The surface this antibody covers is a helical stretch of the target, lined with charged, polar and hydrophobic side chains, together with a short loop at the C-terminal end of the sequence. The target is the Daphnia homolog of Swi5-dependent recombination DNA repair protein 1, possibly just one domain of it, and the binder is an Fv made of a heavy chain (HC) and a light chain (LC) variable domain. Every structure and every statement about binding here comes from computation, not measurement.

Target sequence: MENSMEQIIKRIKEKEEILRKLKMVKLHRAKHNTTELENLIKEWLGVCQQTLQDLEQKLKDQSSDSADIGIPKILEHLNIEPELVGYSIEDEMFTN

Starting Fv: VH: EVQLVESGGGLVQPGGSLRLSCAASGFTLSDYDMHWVRQAPGKGLEWVASIDTDDGDTYYADSVKGRFTISADTSKNTAYLQMNSLRAEDTAVYYCARDLRSPHPLLRGRFDYWGQGTLVTVSS VL: DIQMTQSPSSLSASVGDRVTITCRASQSVTNLIAWYQQKPGKAPKLLIYSTDILYSGVPSRFSGSRSGTDFTLTISSLQPEDFATYYCQQADTYTGTITFGQGTKVEIK

This is the structural model for those sequences.
């Protein structure tokens, strides 16, 4: 009886220590994933900006009147908010 | 360990030809875009050519278009730069460089590994 | 075509100084900007890509930032091993071209 109770308590403490170690690993992975996510977001922003610039240039190459072609018009047509892709309407350029 | 080793540099007369090699080890060449960048003595870096080793698309600086050809042989894990109609202004150290792998094909210009360079001298 | 103009062309600084190098694009560009360090007789090394992402193994005293068409490399506390020439680089996926700035030589006083 007493020996069986001591074995149960020992197993509980062992599992608690394993759980504590697993929580520390999970926290470390969550922090690591946050940094990786931030870098992926920055890279995704770059892809979006590059796509918009390529589209603007392609439309200008296909048109004899490029005065009506620009990033603001493309964003308006696609219904994309400029700040989502780091574009400043006021400055007329990418800023982010 | 990732390593890039250029070879094939040397002295050549104007109008001549030269073929540079870039032997890659520690990675599979076809998984990365590859670039050639040159540096004239005492000058800055100048991009020369790029190849997408997956689909074979190639890109060239205006200064070398029509004269230089970049290629890759995946069976030898080696990239090449064929230089024809060489001019004095082509005198430089030529580096090969690997682009950082990305899941997005529009992300370019992140040269994470470079070779030691090979000197090409074009002189009469 | 897009030009990248670096300033200054050279600078002298003391160990511990904050050093700032600027690269200006001739027109609007994306955030696809990289910075390289090159020591005499050596190949360049990647420091920063996508404007402000620090490449693996690069000391945290290096950072990148942007204001409009001005891109900045900052060394927060200059170390003796930072004596080198620094280059910015822009990539244009429409033409497939890659453009380097002319370089900035950093000398230790």
């Amino acid at each position: 009886m007493e020996n069986s109770m001591e074995q149960i308590i020992k197993r509980i403490k062992e599992k608690e220590e394993i759980l504590r170690k697993l929580k520390m690993v999970k926290l470390h992975r969550a922090k690591h994933n946050t940094t990786e996510l931030e870098n992926l977001i920055k890279e995704w922003l770059g892809v979006c900006q590059q796509t918009l610039q390529d589209l603007e240039q392609k439309l200008k190459d296909q048109s004899s009147d490029s005065a009506d072609i620009g990033i603001p018009k493309i964003l308006e047509h696609l219904n994309i908010e400029p700040e989502l892709v780091g574009y400043s309407i006021e400055d007329e350029m990418f800023t982010n | 360990e990732v390593q890039l080793v250029e070879s094939g540099g040397g002295l050549v007369q104007p109008g001549g030809s030269l073929r540079l090699s870039c032997a890659a080890s520690g990675f599979t060449l076809s998984d990365y875009d590859m670039h050639w960048v040159r540096q004239a003595p005492g000058k800055g870096l100048e991009w020369v050519a790029s190849i997408d080793t997956d689909d074979g698309d190639t890109y060239y600086a205006d200064s070398v278009k029509g004269r230089f050809t970049i290629s890759a042989d995946t069976s030898k894990n080696t990239a090449y730069l064929q230089m024809n109609s060489l001019r004095a202004e082509d005198t430089a150290v030529y580096y090969c460089a690997r682009d950082l792998r990305s899941p997005h094909p529009l992300l370019r210009g992140r040269f994470d590994y470079w070779g030691q360079g090979t000197l090409v001298t074009v002189s009469s | 075509d897009i030009q990248m103009t670096q300033s200054p062309s050279s600078l002298s600084a003391s160990v511990g100084d904050r050093v700032t190098i600027t690269c200006r694009a001739s027109q609007s560009v994306t955030n696809l900007i990289a910075w390289y360090q090159q020591k005499p007789g050596k190949a360049p090394k990647l420091l920063i890509y996508s404007t402000d992402i620090l490449y693996s193994g690069v000391p945290s005293r290096f950072s990148g930032s942007r204001s409009g068409t001005d891109f900045t490399l900052t060394i927060s506390s200059l170390q003796p091993e930072d004596f080198a020439t620094y280059y910015c680089q822009q990539a244009d996926t429409y033409t497939g071209t890659i453009t380097f700035g002319q370089g900035t030589k950093v000398e230790i006083k």

Residues are numbered sequentially along each chain, not by an antibody numbering scheme. Binder residues carry the prefix HC or LC, and residues without a prefix belong to the target.

In the starting model, CDR-H3 lies against E43, W44, V47 and T51. CDR-L2 meets N39 and K42, CDR-L1 crosses the middle of the site around Q49 and Q50, and CDR-L3 continues along the helix to D61. The framework residue LC R66 hydrogen bonds to the backbone of the target's loop at F94 and N96. Each mutant is built on the best design so far, called the reference, and is compared with it. The starting Fv is the first reference.

The mutant LC T30V/Y49I is far less likely to bind, by the model. In the reference, LC T30 of CDR-L1 rests against Q49 and Q50 and hydrogen bonds to Q50, while the framework residue LC Y49 only grazes E43. The mutant cannot be placed reliably on the target. Valine has the shape of threonine but a methyl in place of the hydroxyl, so a lost hydrogen bond is a plausible cause, although the effects of the two mutations cannot be separated.

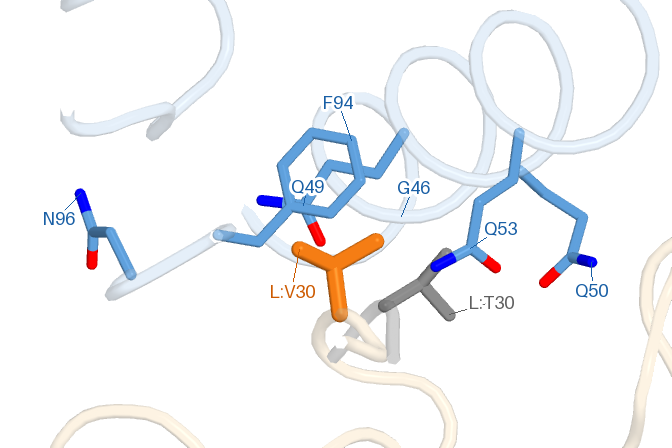
LC T30V laid onto the reference's pose near Q49, Q50 and Q53, with the old side chain in gray, the new one in orange and target residues in blue. These views use one predicted model apiece and draw its polar contacts as dashes; the text counts only contacts that most of the models share.

LC V29I leaves predicted affinity about where it was. This CDR-L1 valine makes only glancing contact with Q53 and F94, and isoleucine does the same. The extra carbon finds no new grip in this setting, and the reference stays.

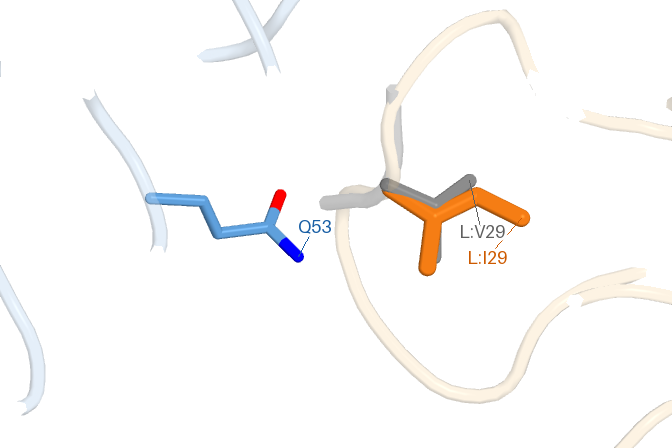
LC V29I beside the target's Q53.

With LC N31S/D52A, predicted affinity falls. LC N31 in CDR-L1 hydrogen bonds to the backbone of K42, and its own backbone bonds to Q49. LC D52 in CDR-L2 forms a salt bridge with K42. Serine is shorter than asparagine and alanine has no charge, so both holds on this lysine are probably weakened at once. The model finds no dependable pose, and either mutation could be responsible.

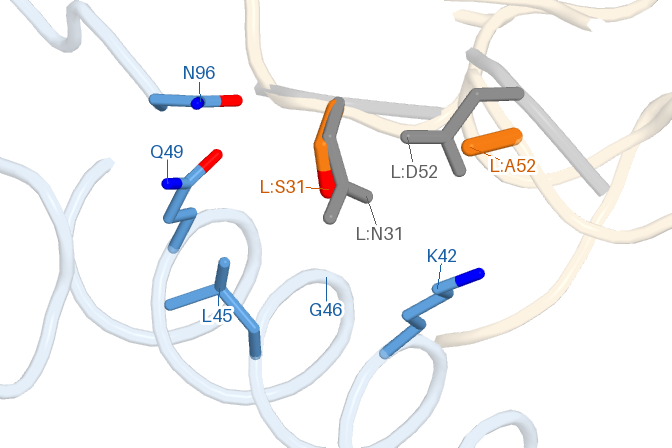
LC N31S/D52A with K42, L45, G46 and Q49 of the target.

LC D52F is also less likely to bind, by the model. The aspartate that pairs with K42 gives way to a bulky, uncharged ring, and the pose again becomes uncertain. Because this mutation is made alone, it suggests that the salt bridge matters and that a hydrophobic surface is a poor substitute for it.

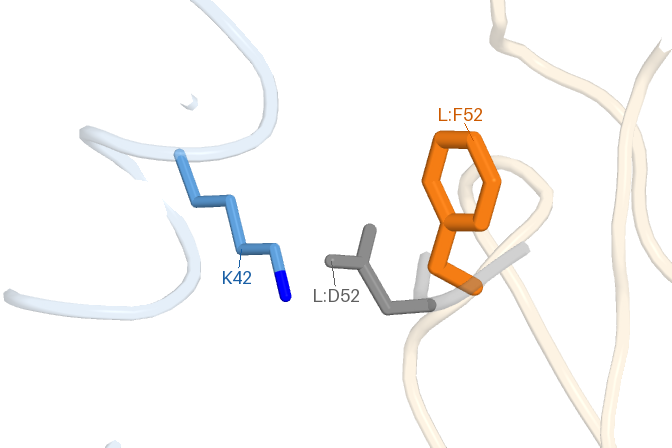
LC D52F next to the target's K42.

Predicted affinity rises with LC T30S. Serine keeps the threonine's contacts with Q49 and Q50, including the hydrogen bond to Q50, and its backbone now bonds to Q53 as well. Nearby, LC I53 gains contact with E43. A likely reading is that the hydroxyl does the useful work, while removing the methyl lets the loop settle more closely against the helix. This mutant becomes the reference.

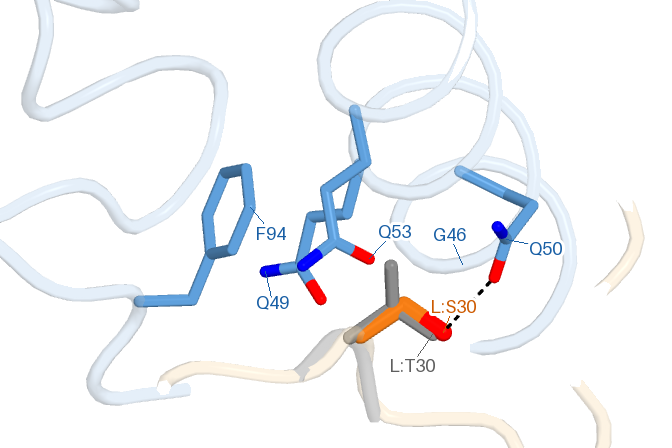
LC T30S among the target's Q49, Q50 and Q53.

The mutant LC L32I is more likely to bind, by the model. Leucine and isoleucine at this CDR-L1 position both lie against G46 and Q50, where the glycine's lack of a side chain leaves room for a hydrophobic group. The only other change is the loss of a backbone hydrogen bond from LC S28 to Q53, so the contacts do not account for the gain. LC I32 is carried forward in the new reference, along with LC S30.

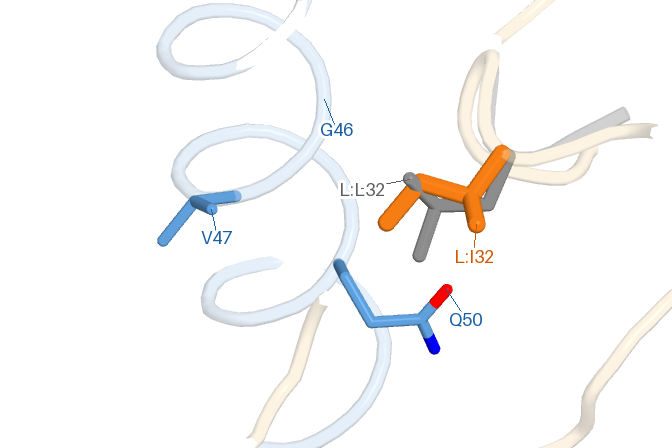
LC L32I facing G46, V47 and Q50 of the target.

LC N31L lowers predicted affinity sharply. In the reference, the asparagine lies against K42 and hydrogen bonds to its backbone, while its own main chain bonds to Q49. Leucine is similar in size but its side chain cannot hydrogen bond, and the mutant has no reliable pose. Covering a polar backbone group without giving it a partner is costly, which may be what happens here.

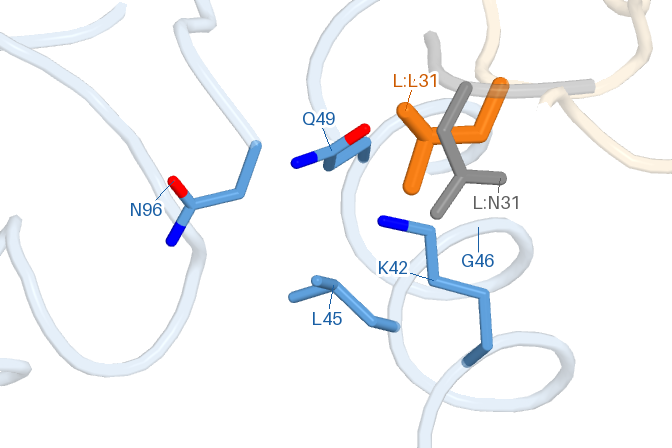
LC N31L laid onto the reference's pose, near K42, L45, G46 and Q49.

For LC N31R, the model again makes binding far less likely. Arginine can donate hydrogen bonds, but it is much longer than asparagine and brings a positive charge close to K42. No convincing pose emerges. Together with the leucine result, this implies that neither size nor polarity is enough alone, and that the position suits a short amide able to reach the target's backbone.

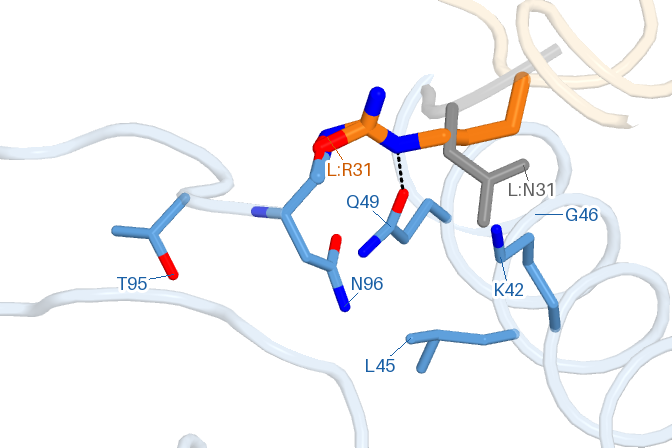
LC N31R with K42, Q49 and N96 of the target.

The pair LC S30P/Y94H brings a large fall in predicted affinity. Proline has neither the hydroxyl nor the backbone NH of LC S30, which hydrogen bonds to Q50 and Q53. In CDR-L3, LC Y94 stretches along D54, Q57, K58 and D61 and hydrogen bonds to D61, a reach that the smaller histidine may not match. The model cannot settle on a pose, and the loss cannot be assigned to one mutation.

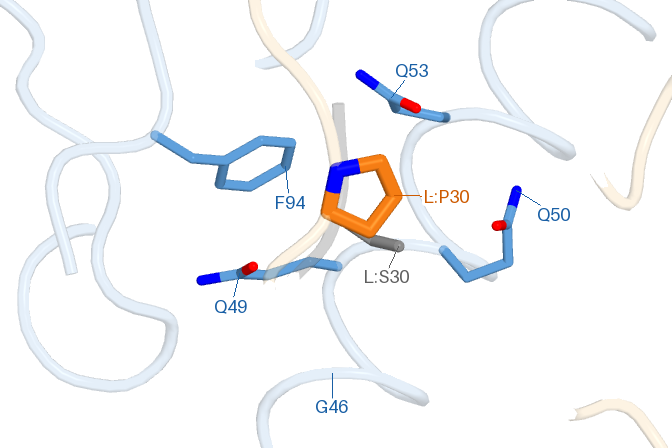
LC S30P near the target's Q49, Q50 and Q53.

Combining HC P103W with LC V29I raises predicted affinity. The proline in CDR-H3 only brushes W44, whereas tryptophan spreads over L40, E43, W44 and V47 and hydrogen bonds to E43. Its broad ring suits this largely hydrophobic patch, and its ring NH offers a partner for the acid at the edge. LC I29 now sits firmly against Q53. In exchange, HC H104 loses contact with W44, and LC N31 no longer leans on K42, though it keeps the hydrogen bond. Since LC V29I was neutral earlier, the tryptophan may be the larger contributor, but it is not tested alone and the background has changed. Both mutations enter the reference.

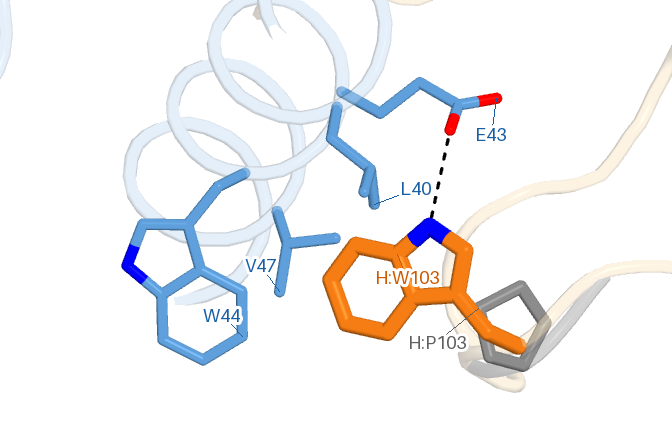
HC P103W against L40, E43, W44 and V47 of the target.

LC S50D makes binding less likely, by the model. The CDR-L2 serine sits at the fringe of K42 and E43, and aspartate puts a negative charge close to the glutamate. The hydrogen bond from LC N31 to the K42 backbone disappears, as does the contact between LC I53 and E43. Repulsion probably unsettles this corner of the interface, despite the nearby lysine. The reference is unchanged.

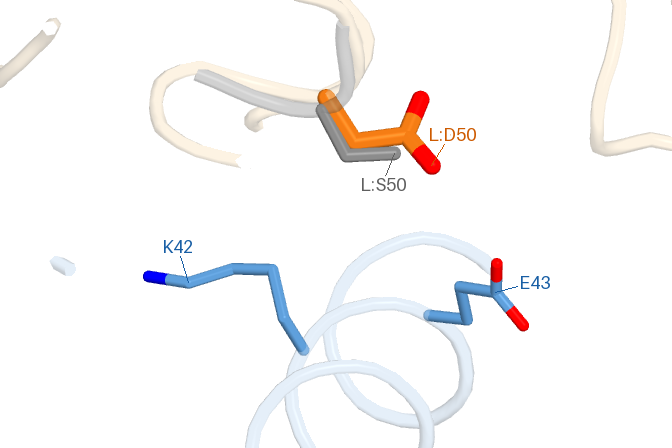
LC S50D near the target's K42 and E43.

Predicted affinity is essentially unchanged by LC Y49N. The framework tyrosine only skims E43, and asparagine makes no lasting contact with the target, so the ring seems to contribute little. This points toward LC T30V as the cause of the earlier LC T30V/Y49I loss, though isoleucine need not behave like asparagine. The mutation is not kept.

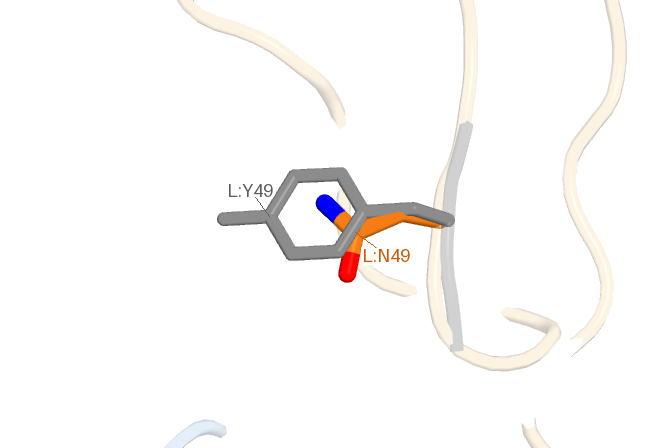
LC Y49N, with the old binder laid onto the new pose and no target residue close enough to be drawn.

The mutant LC D52E is about as likely to bind as the reference, by the model. Glutamate, like aspartate, lies against K42 and forms the salt bridge. The flexible lysine can presumably accommodate either length. Set beside the alanine and phenylalanine mutants, this suggests that the negative charge is what counts. The reference retains aspartate.

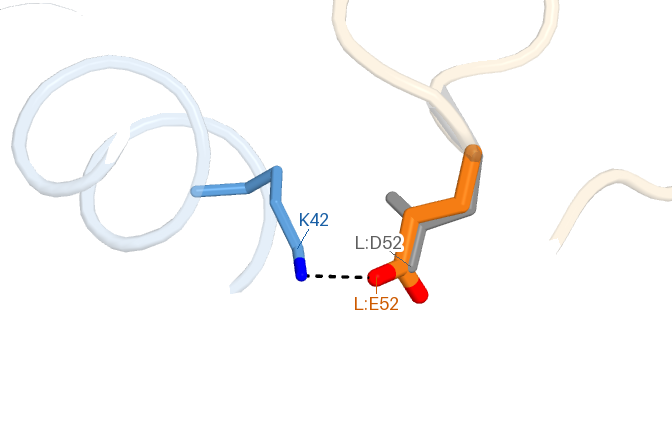
LC D52E beside the target's K42, with the old binder laid onto the new pose.

With the reversion LC S30T, predicted affinity drops. Threonine still touches Q49 and Q50 and hydrogen bonds to Q50, but the backbone bond to Q53 is gone. Its neighbors suffer too, as LC I29 loses its hold on Q53 and LC I32 its hold on Q50. Serine is thus preferred in two backgrounds, supporting the idea that the extra methyl keeps CDR-L1 from seating closely. Serine stays.

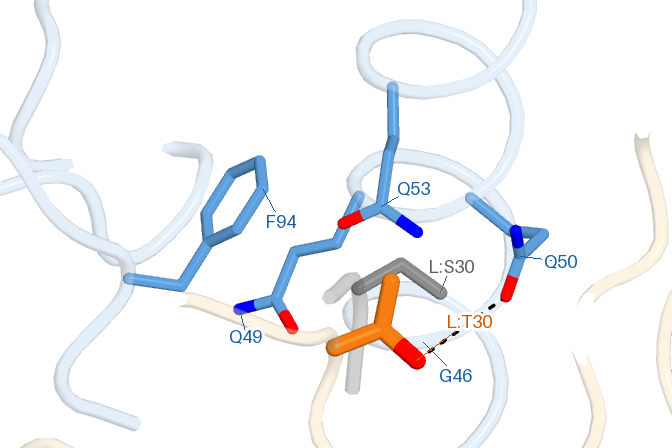
LC S30T among the target's Q49, Q50 and Q53.

LC I29Q is less likely to bind, by the model. Isoleucine fits against Q53, while glutamine makes only faint contact with Q50, Q53 and F94 and gains no hydrogen bond. A compact hydrophobic side chain probably supports the loop better than a flexible polar one, even beside polar target residues. Isoleucine is retained.

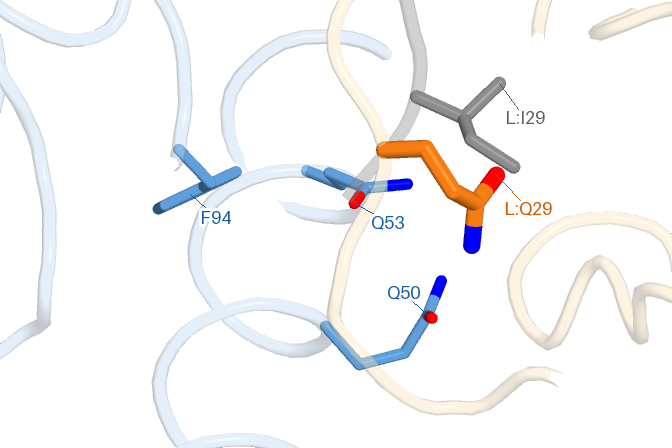
LC I29Q with Q50, Q53 and F94 of the target.

Predicted affinity falls steeply when HC W103F is paired with LC I53Q. Phenylalanine still covers L40, E43 and W44, but it does not reach V47 and cannot hydrogen bond to E43. In CDR-L2, the new glutamine keeps the isoleucine's contacts with N39 and K42 but loses E43. The bond from LC N31 to the K42 backbone also goes. Both mutations loosen the hold around E43, so their shares of the loss are unknown, and neither is kept.

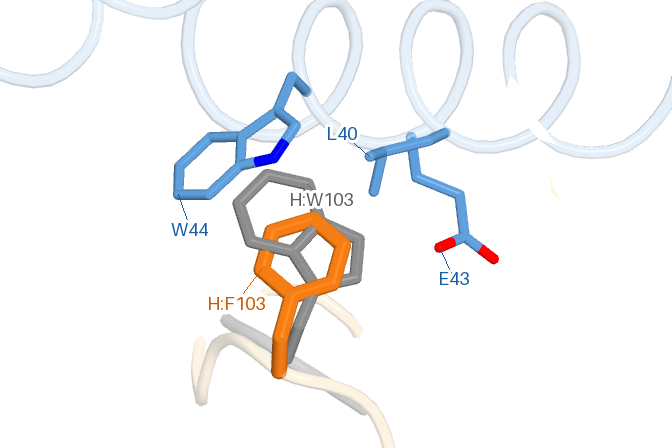
HC W103F against the target's L40, E43 and W44, with the old binder laid onto the new pose.

The best design overall carries HC P103W and LC V29I/T30S/L32I. Its interface is modelled with confidence, and its predicted affinity is far higher than that of the starting Fv.

Final Fv: VH: EVQLVESGGGLVQPGGSLRLSCAASGFTLSDYDMHWVRQAPGKGLEWVASIDTDDGDTYYADSVKGRFTISADTSKNTAYLQMNSLRAEDTAVYYCARDLRSWHPLLRGRFDYWGQGTLVTVSS VL: DIQMTQSPSSLSASVGDRVTITCRASQSISNIIAWYQQKPGKAPKLLIYSTDILYSGVPSRFSGSRSGTDFTLTISSLQPEDFATYYCQQADTYTGTITFGQGTKVEIK

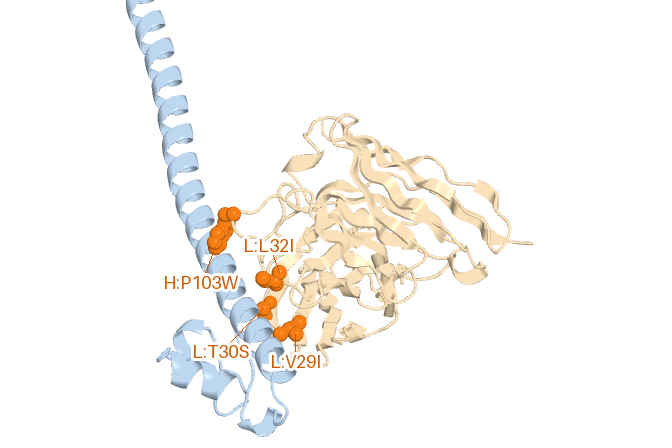
The whole final complex, with the target in pale blue, the binder in pale orange and the side chains that differ from the start as orange spheres.

The predictions favor a binder that fits CDR-L1 closely to the helix and covers the hydrophobic patch beside it. That means serine at LC 30 for hydrogen bonds to Q50 and Q53, asparagine at LC 31 for the K42 backbone, and branched hydrophobic residues on either side, with isoleucine at LC 29 and LC 32 in the best design. K42 calls for an acid of either length at LC 52. The patch formed by L40, W44 and V47, with E43 at its edge, appears to suit tryptophan at HC 103, although that evidence comes from paired mutations. LC I53, LC R66, LC T93, LC Y94, HC L106 and HC L107 also carry the modelled interface, but none is tested alone, while LC 49 tolerates a much smaller residue.

The predictions argue against extra bulk or loss of the hydroxyl at LC 30, a hydrophobic or long basic side chain at LC 31, glutamine at LC 29, removal of the charge at LC 52, and an acid at LC 50, where it would face the target's E43.